The target is a bacterial BrnT family toxin.

Target sequence: MLFEWDENKNRINKAKHKVDFVTAATVFDDPHSVSRVENVDYSEERWQTIGYAENTLLLLVVHTYRVDDEMVVRIISARKAVGQERKQYENGSF

Starting minibinder: MGRNRVLNREEKKEYLKKFYYTALEMREILRYIIENSDNKEEIEQLKEIIYRFASVFHALLITGLQKVVEELERLTKEFEELAERVLEKIAQ

Folding the sequences together gives this model.
Amino acid sequence: MLFEWDENKNRINKAKHKVDFVTAATVFDDPHSVSRVENVDYSEERWQTIGYAENTLLLLVVHTYRVDDEMVVRIISARKAVGQERKQYENGSF
Amino acid sequence: MGRNRVLNREEKKEYLKKFYYTALEMREILRYIIENSDNKEEIEQLKEIIYRFASVFHALLITGLQKVVEELERLTKEFEELAERVLEKIAQ
């Protein structure tokens, strides 16, 4: 599994949310992370994944997938999870 | 390893690719049905299957378990059966 992002978005996200995308990518190492796809009506798929980054910080990560030789996760934004998102993580489902 | 078998690297990669394209096809079929049917209940049922499929796809990515592949296959069949019935109604 590979990761990619727009570096300008990474800088903006770090300034705004105090989370960089290198840290956000570690959410995908959390075996208890949960994910859902946003509105299936839209042509562009977007996913929300809730999980612990580096075992310490619960994040909500917005991303897409594409397939090359491997699955590639394209990170769009990341921020600290809030109340309801913590409950969704604890319940194991959105 | 029966019920809890972990896929090897190549198997996992092949299944992730297969189900990624399955998900794209489901969304394409759903979009066609939304444009050509007024049956809100069937449309919501198809959407619900896609949402469940997405959650289980994430589980395959994270765990690599054979039982997760089996669940994705079951959801694929569930979607195809409902979609076929809806498409037959549209064609009438």
């Amino acid at each position: 599994m590979l990761f990619e992002w727009d570096e300008n978005k990474n800088r903006i996200n770090k300034a705004k949310h105090k989370v960089d995308f290198v840290t956000a990518a570690t959410v995908f190492d959390d075996p208890h992370s949960v994910s859902r796809v946003e509105n299936v009506d839209y042509s562009e798929e977007r996913w929300q994944t809730i999980g612990y980054a580096e075992n310490t910080l619960l994040l909500l990560v917005v991303h897409t997938y594409r397939v090359d030789d491997e699955m590639v996760v394209r990170i769009i934004s990341a921020r600290k999870a809030v109340g309801q998102e913590r409950k969704q993580y604890e319940n194991g489902s959105f | 390893m029966g019920r809890n078998r972990v896929l090897n690297r190549e198997e996992k990669k092949e299944y992730l690719k297969k189900f990624y394209y399955t998900a794209l096809e489901m969304r394409e079929i759903l979009r066609y049905i939304i444009e050509n049917s007024d049956n809100k209940e069937e449309i919501e049922q198809l959407k619900e299957i896609i949402y469940r499929f997405a959650s289980v796809f994430h589980a395959l990515l994270i765990t690599g378990l054979q039982k997760v592949v089996e669940e994705l296959e079951r959801l694929t069949k569930e979607f195809e059966e409902l979609a076929e019935r809806v498409l037959e109604k549209i064609a009438q």

All structures and outcomes here are computed rather than measured, so read every effect on binding as a prediction.

Would a binder with Lys12 to Arg, Lys17 to Ile, Thr22 to Ile and Ile34 to Ala outcompete the starting design? Plausibly not; they are predicted to be evenly matched. Of these first-helix positions, only 17 holds a steady contact, and either side chain rests on the target's Val67. The start remains the reference, the best design so far, on which each round builds.

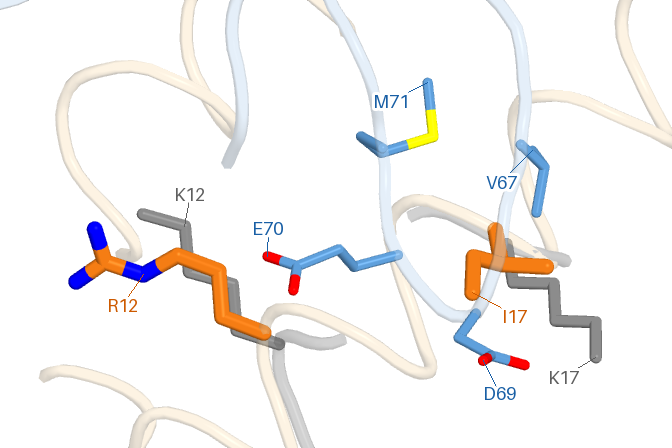
Lys17 to Ile and Lys12 to Arg, with old side chains gray, new ones orange, and target residues including Val67 and Asp69 blue. Each close-up shows one of several predicted models, with close polar atoms joined by dashes; only those that persist from model to model count as bonds in the text.

Should we expect Leu61 to Val and Ile62 to Lys to boost binding? No, expect a steep decline. On the second helix, Val61 only grazes the target's Met1 and Tyr65, which leucine packed against. Lys62 gains backbone hydrogen bonds but leaves the target's Phe28. Lost hydrophobic packing at either position could be responsible.

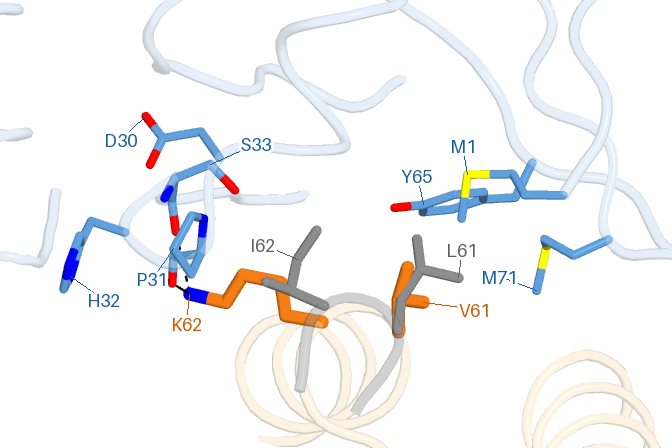
Ile62 to Lys and Leu61 to Val, with target Met1, Pro31, Ser33 and Tyr65.

Could Arg27 to Gln strengthen the binder's grip? No, predicted binding falls. From the first helix, arginine lies against the target's Val40 and Glu45 and hydrogen-bonds to its Tyr42 backbone. The shorter, neutral glutamine keeps only Val40, suggesting that reach or charge matters along this acidic loop.

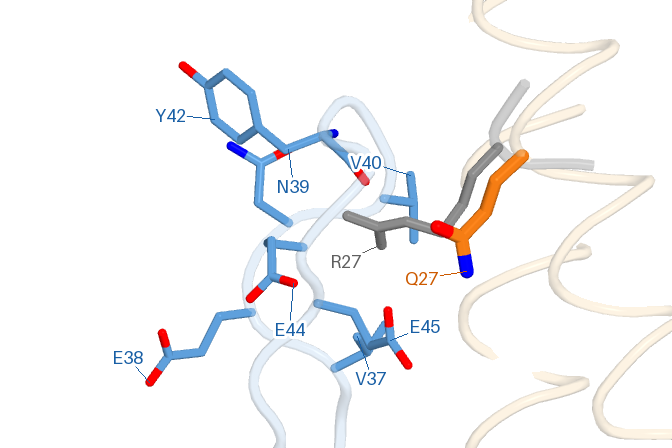
Arg27 to Gln, with target Val40, Tyr42 and Glu45.

Does Phe57 to Leu improve or worsen binding? It is predicted to worsen it greatly. This second-helix ring touches the target's Trp47, Tyr65 and Met71, whereas leucine scarcely reaches Trp47. The patch seems to need more bulk than leucine offers.

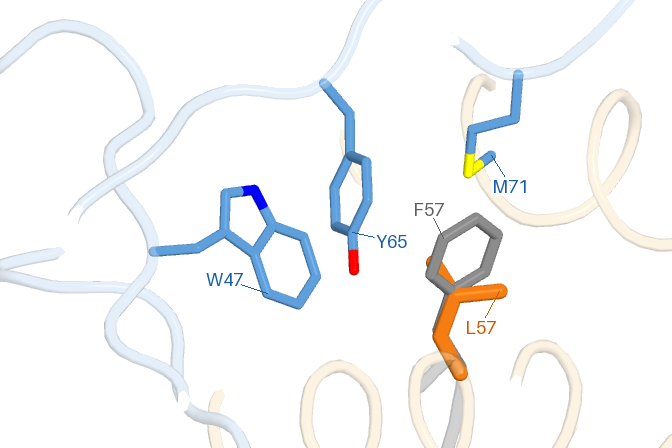
Phe57 to Leu, with target Trp47, Tyr65 and Met71.

Would Tyr51 to Arg with Ile62 to Arg make the binder better? Probably not; it looks far worse. In the reference, Tyr51 covers the target's Val37 and Val40, and Ile62 its Phe28 and Pro31. Both nonpolar patches may resist a charge, but the variant cannot be placed reliably enough to tell.

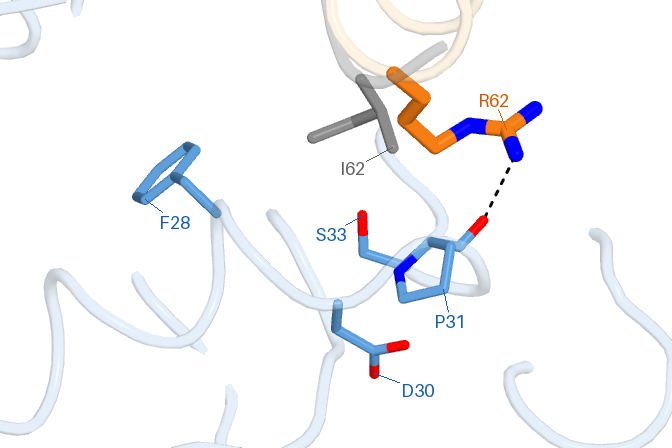
Ile62 to Arg, with target Phe28 and Pro31.

With Ile62 to Arg alone, would the binder hold on more firmly? No, much less firmly in the prediction. Arginine trades packing against the target's Phe28 and Pro31 for a hydrogen bond to that proline's backbone. This substitution is damaging by itself, which suggests the site prefers a nonpolar side chain.

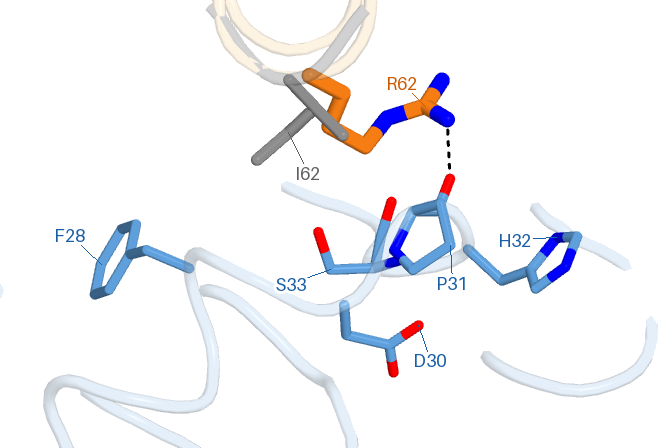
Ile62 to Arg, with target Phe28, Pro31 and His32.

Would a variant with Lys17 to Met, Ile34 to His, Ile50 to Phe and Ile62 to Leu outcompete the reference? No, it is expected to lose badly. A ring might crowd the spot where the binder's Ile50 meets the target's Val40, but without a trustworthy structure the cause stays open.

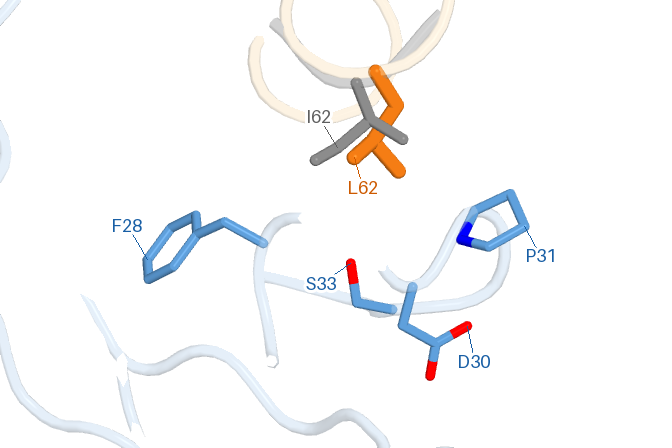
Ile62 to Leu, with target Phe28 and Pro31.

Should we expect a boost from Tyr20 to Ile? No, expect a large drop. The first-helix tyrosine spreads across the target's Tyr65, Arg66 and Val67. The variant's placement is uncertain, though a compact, branched side chain probably cannot cover that stretch of strand.

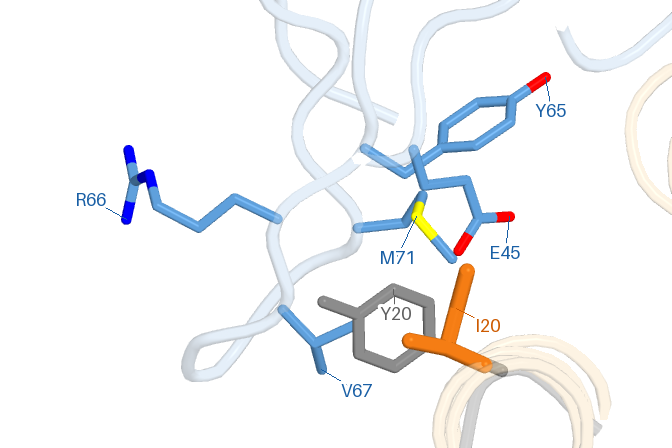
Tyr20 to Ile, with target Tyr65, Arg66 and Val67.

Could Leu30 to Ile raise affinity? No, predicted binding stays level. Isoleucine loosens this first-helix contact with the target's Val40 at no evident cost, so the position seems to have some slack. The reference keeps leucine.

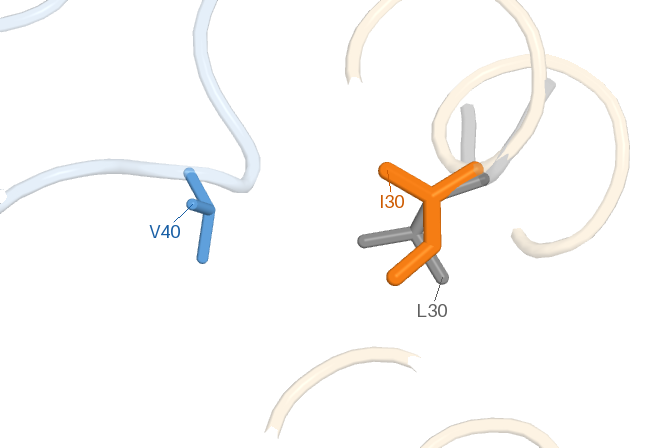
Leu30 to Ile, with target Val40.

Do Arg31 to Leu, Lys47 to Val, Phe57 to Leu and Ile62 to Leu help or hurt? They hurt predicted binding severely, and no dependable complex emerges. Leu57 was already costly alone, and valine cannot reproduce Lys47's salt bridge to the target's Asp41, but the effects cannot be separated.

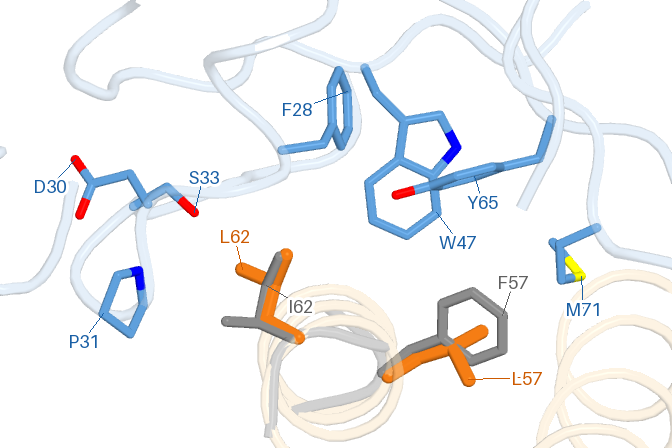
Ile62 to Leu and Phe57 to Leu, laid onto the reference's pose, with target Phe28, Pro31, Trp47 and Tyr65.

Would Tyr20 to Phe, Arg27 to Pro, Phe57 to Trp and Leu61 to Met make a better binder? Probably not; it looks much worse. All four replace interface residues, and the new contacts are uncertain. Proline is one suspect, since it lacks the backbone hydrogen that helps hold a helix together.

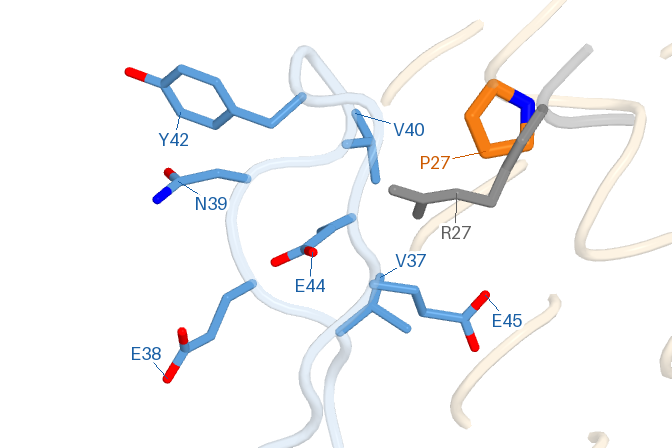
Arg27 to Pro, with target Val40, Tyr42 and Glu45.

Given Ala23 to Tyr, would the binder hold the target more firmly? Yes, a firmer hold is predicted. Alanine had no lasting contact, while tyrosine reaches from the first helix to the target's Val37, Glu45 and Trp47, apparently filling unused space. The binder's Tyr20 also gains a hydrogen bond to that glutamate. This becomes the reference.

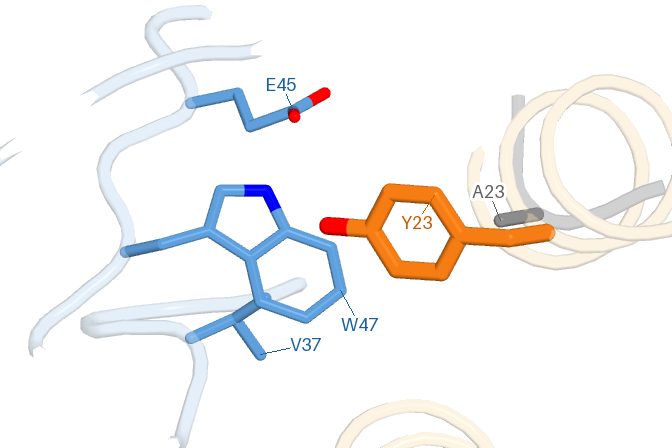
Ala23 to Tyr, with target Val37, Glu45 and Trp47.

Would adding Tyr51 to Gln and Ala59 to Lys outcompete this reference? Yes, it is predicted to win, and both second-helix substitutions carry forward. Tyrosine lay on the target's Val37 and Val40; glutamine meets its Arg36 and hydrogen-bonds to its Val37 backbone. Lys59 finds no steady partner, so Gln51 is the likelier contributor, though neither is tested alone.

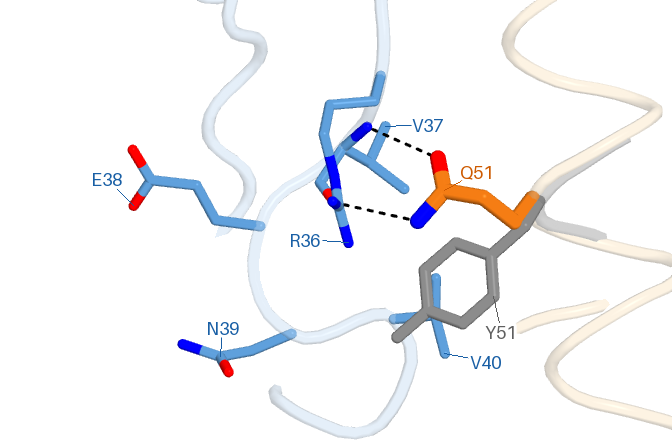
Tyr51 to Gln, with target Arg36, Val37 and Val40.

Should we expect Leu16 to Phe and Ala54 to Leu to boost binding? No, expect a sharp decline. Binder position 16 still touches the target's Met71, and position 54 its Val37 and Trp47, so these contacts do not explain the loss. Extra bulk may shift the binder, whose Lys13 loses its salt bridge to the target's Asp69.

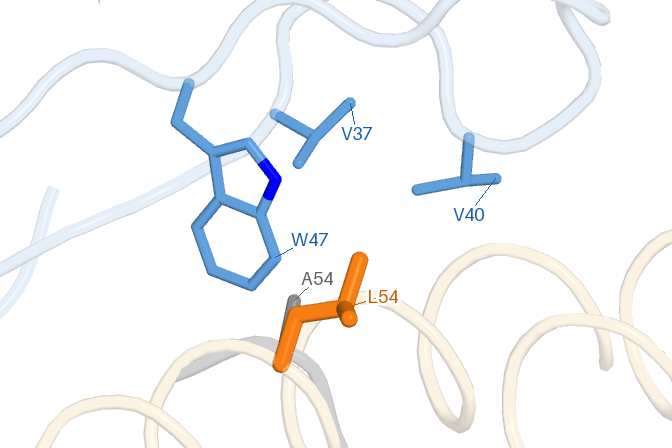
Ala54 to Leu, with target Val37, Val40 and Trp47.

Could Phe57 to Val with Leu61 to Trp tighten binding? No, computed binding is far weaker. Trp61 picks up the target's Met71 and Val73 while leaving its Phe28, and Val57 loses hold of its Trp47 and Tyr65. A larger ring one turn away apparently cannot stand in for Phe57.

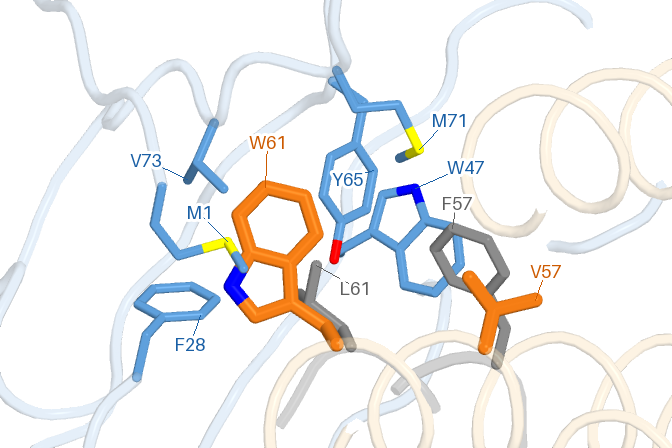
Leu61 to Trp and Phe57 to Val, with target Trp47, Tyr65, Met71 and Val73.

Does Tyr23 to Arg improve or worsen binding? It worsens it in the prediction. Arginine forms a salt bridge with the target's Glu45 but gives up its Val37, and the binder's Tyr20 loses hydrogen bonds to target Glu45 and Tyr65. The new charge pair seems not to repay what it displaces.

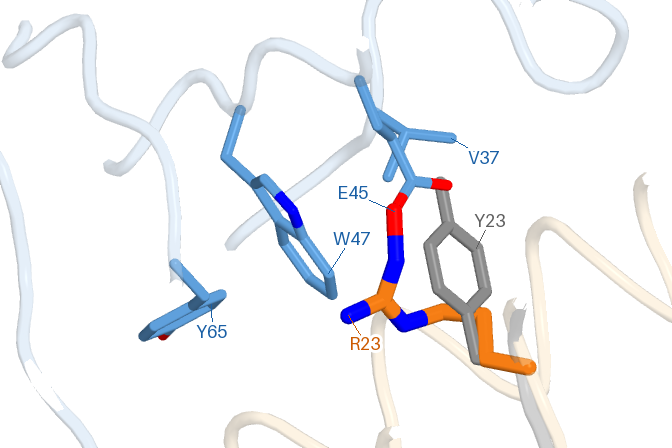
Tyr23 to Arg, with target Val37, Glu45 and Trp47.

Would Gly2 to Asn, Glu25 to Ala, Ser55 to Gly and Ile62 to Val make the binder better? Probably, yes: the prediction improves, and all four enter the reference. Val62 touches the target's Phe28 and Pro31, where isoleucine had by now kept only Pro31. Gly55 gives up a hydrogen bond to the target's Ser35 backbone, and positions 2 and 25 have no stable contacts. Smaller side chains may let the second helix settle closer, but no single substitution can claim the gain.

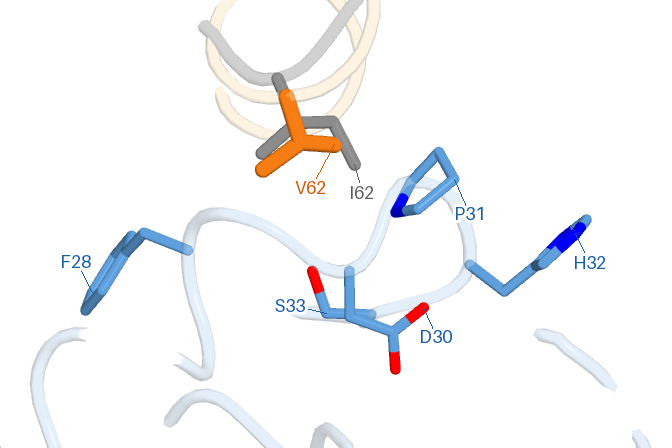
Ile62 to Val, with target Phe28 and Pro31.

With Tyr20 to Ser, Leu24 to Phe, Leu30 to Phe and Lys47 to Leu, would the hold be firmer? No, it is modelled as far looser. Ser20 retains only the target's Val67 from tyrosine's broad footprint, and Leu47 drops the salt bridge to its Asp41. Neither phenylalanine finds a new partner, so those losses probably go uncompensated.

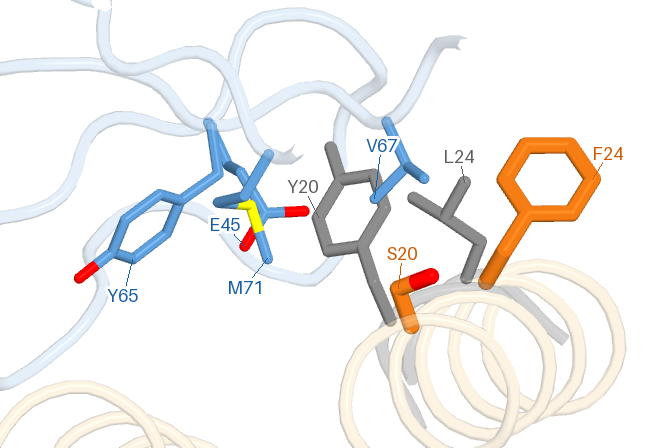
Tyr20 to Ser and Leu24 to Phe, with target Glu45, Tyr65, Val67 and Met71.

Would Arg27 to His, Arg31 to Phe, Lys47 to Met and Thr63 to Trp outcompete the reference? No, this variant is predicted to lose. Phe31 adds packing along the target's Asp41 to Ser43 stretch, and Trp63 hydrogen-bonds to its Pro31 backbone. However, His27 leaves the target's Glu45, and Met47 cannot form a salt bridge with its Asp41. Removing positive charge beside this acidic loop may outweigh the additions.

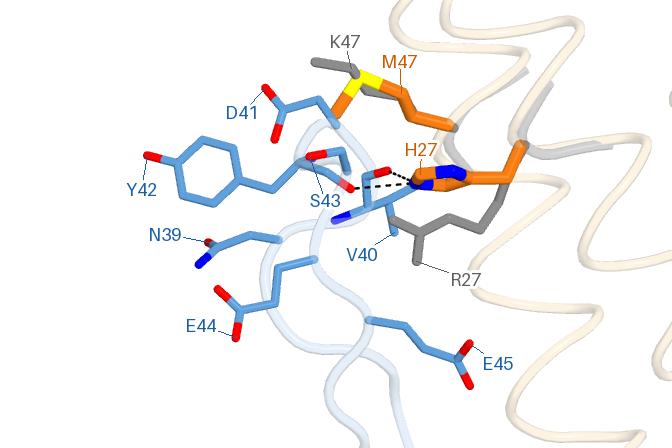
Arg27 to His and Lys47 to Met, with target Val40, Asp41, Ser43 and Glu45.

The best design overall carries Gly2 to Asn, Ala23 to Tyr, Glu25 to Ala, Tyr51 to Gln, Ser55 to Gly, Ala59 to Lys and Ile62 to Val. It is predicted to bind far better than the start, with a confidently modelled interface.

Final sequence: MNRNRVLNREEKKEYLKKFYYTYLAMREILRYIIENSDNKEEIEQLKEIIQRFAGVFHKLLVTGLQKVVEELERLTKEFEELAERVLEKIAQ

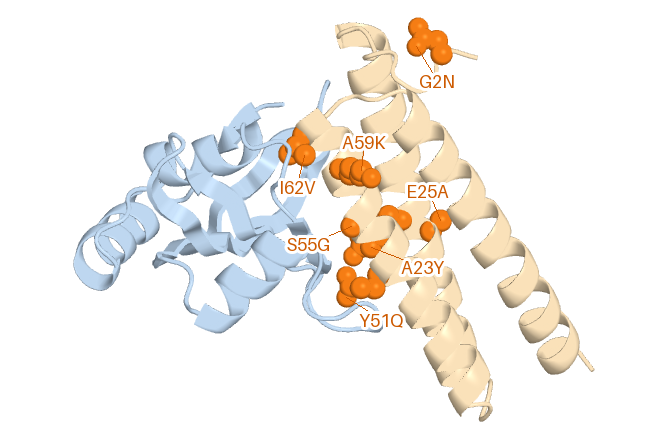
The final complex, with the target pale blue, the binder pale orange and side chains that differ from the start as orange spheres.

Against this target, the predictions favor aromatic side chains laid over its strands. The binder's Tyr20 covers target Tyr65 and Val67, its Tyr23 covers target Val37 and Trp47, and its Phe57 spans target Trp47, Tyr65 and Met71. A single substitution supports each of these choices. Nearby, moderately sized nonpolar residues, Leu61 and Val62, suit the target's patch of Met1, Phe28 and Pro31.

Around that core, the predictions favor long, positive side chains, Arg27 and Lys47, at the target's acidic loop around Asp41 and Glu45. The best design also hydrogen-bonds to the target's backbone through Gln51 and His58, though the latter is never varied. The changes to avoid are shrinking the rings at binder positions 20 and 57, putting a positive charge at 23 or 62, and giving up Arg27. Added bulk at 16 and 54 also looks risky, although it is only tried as a pair.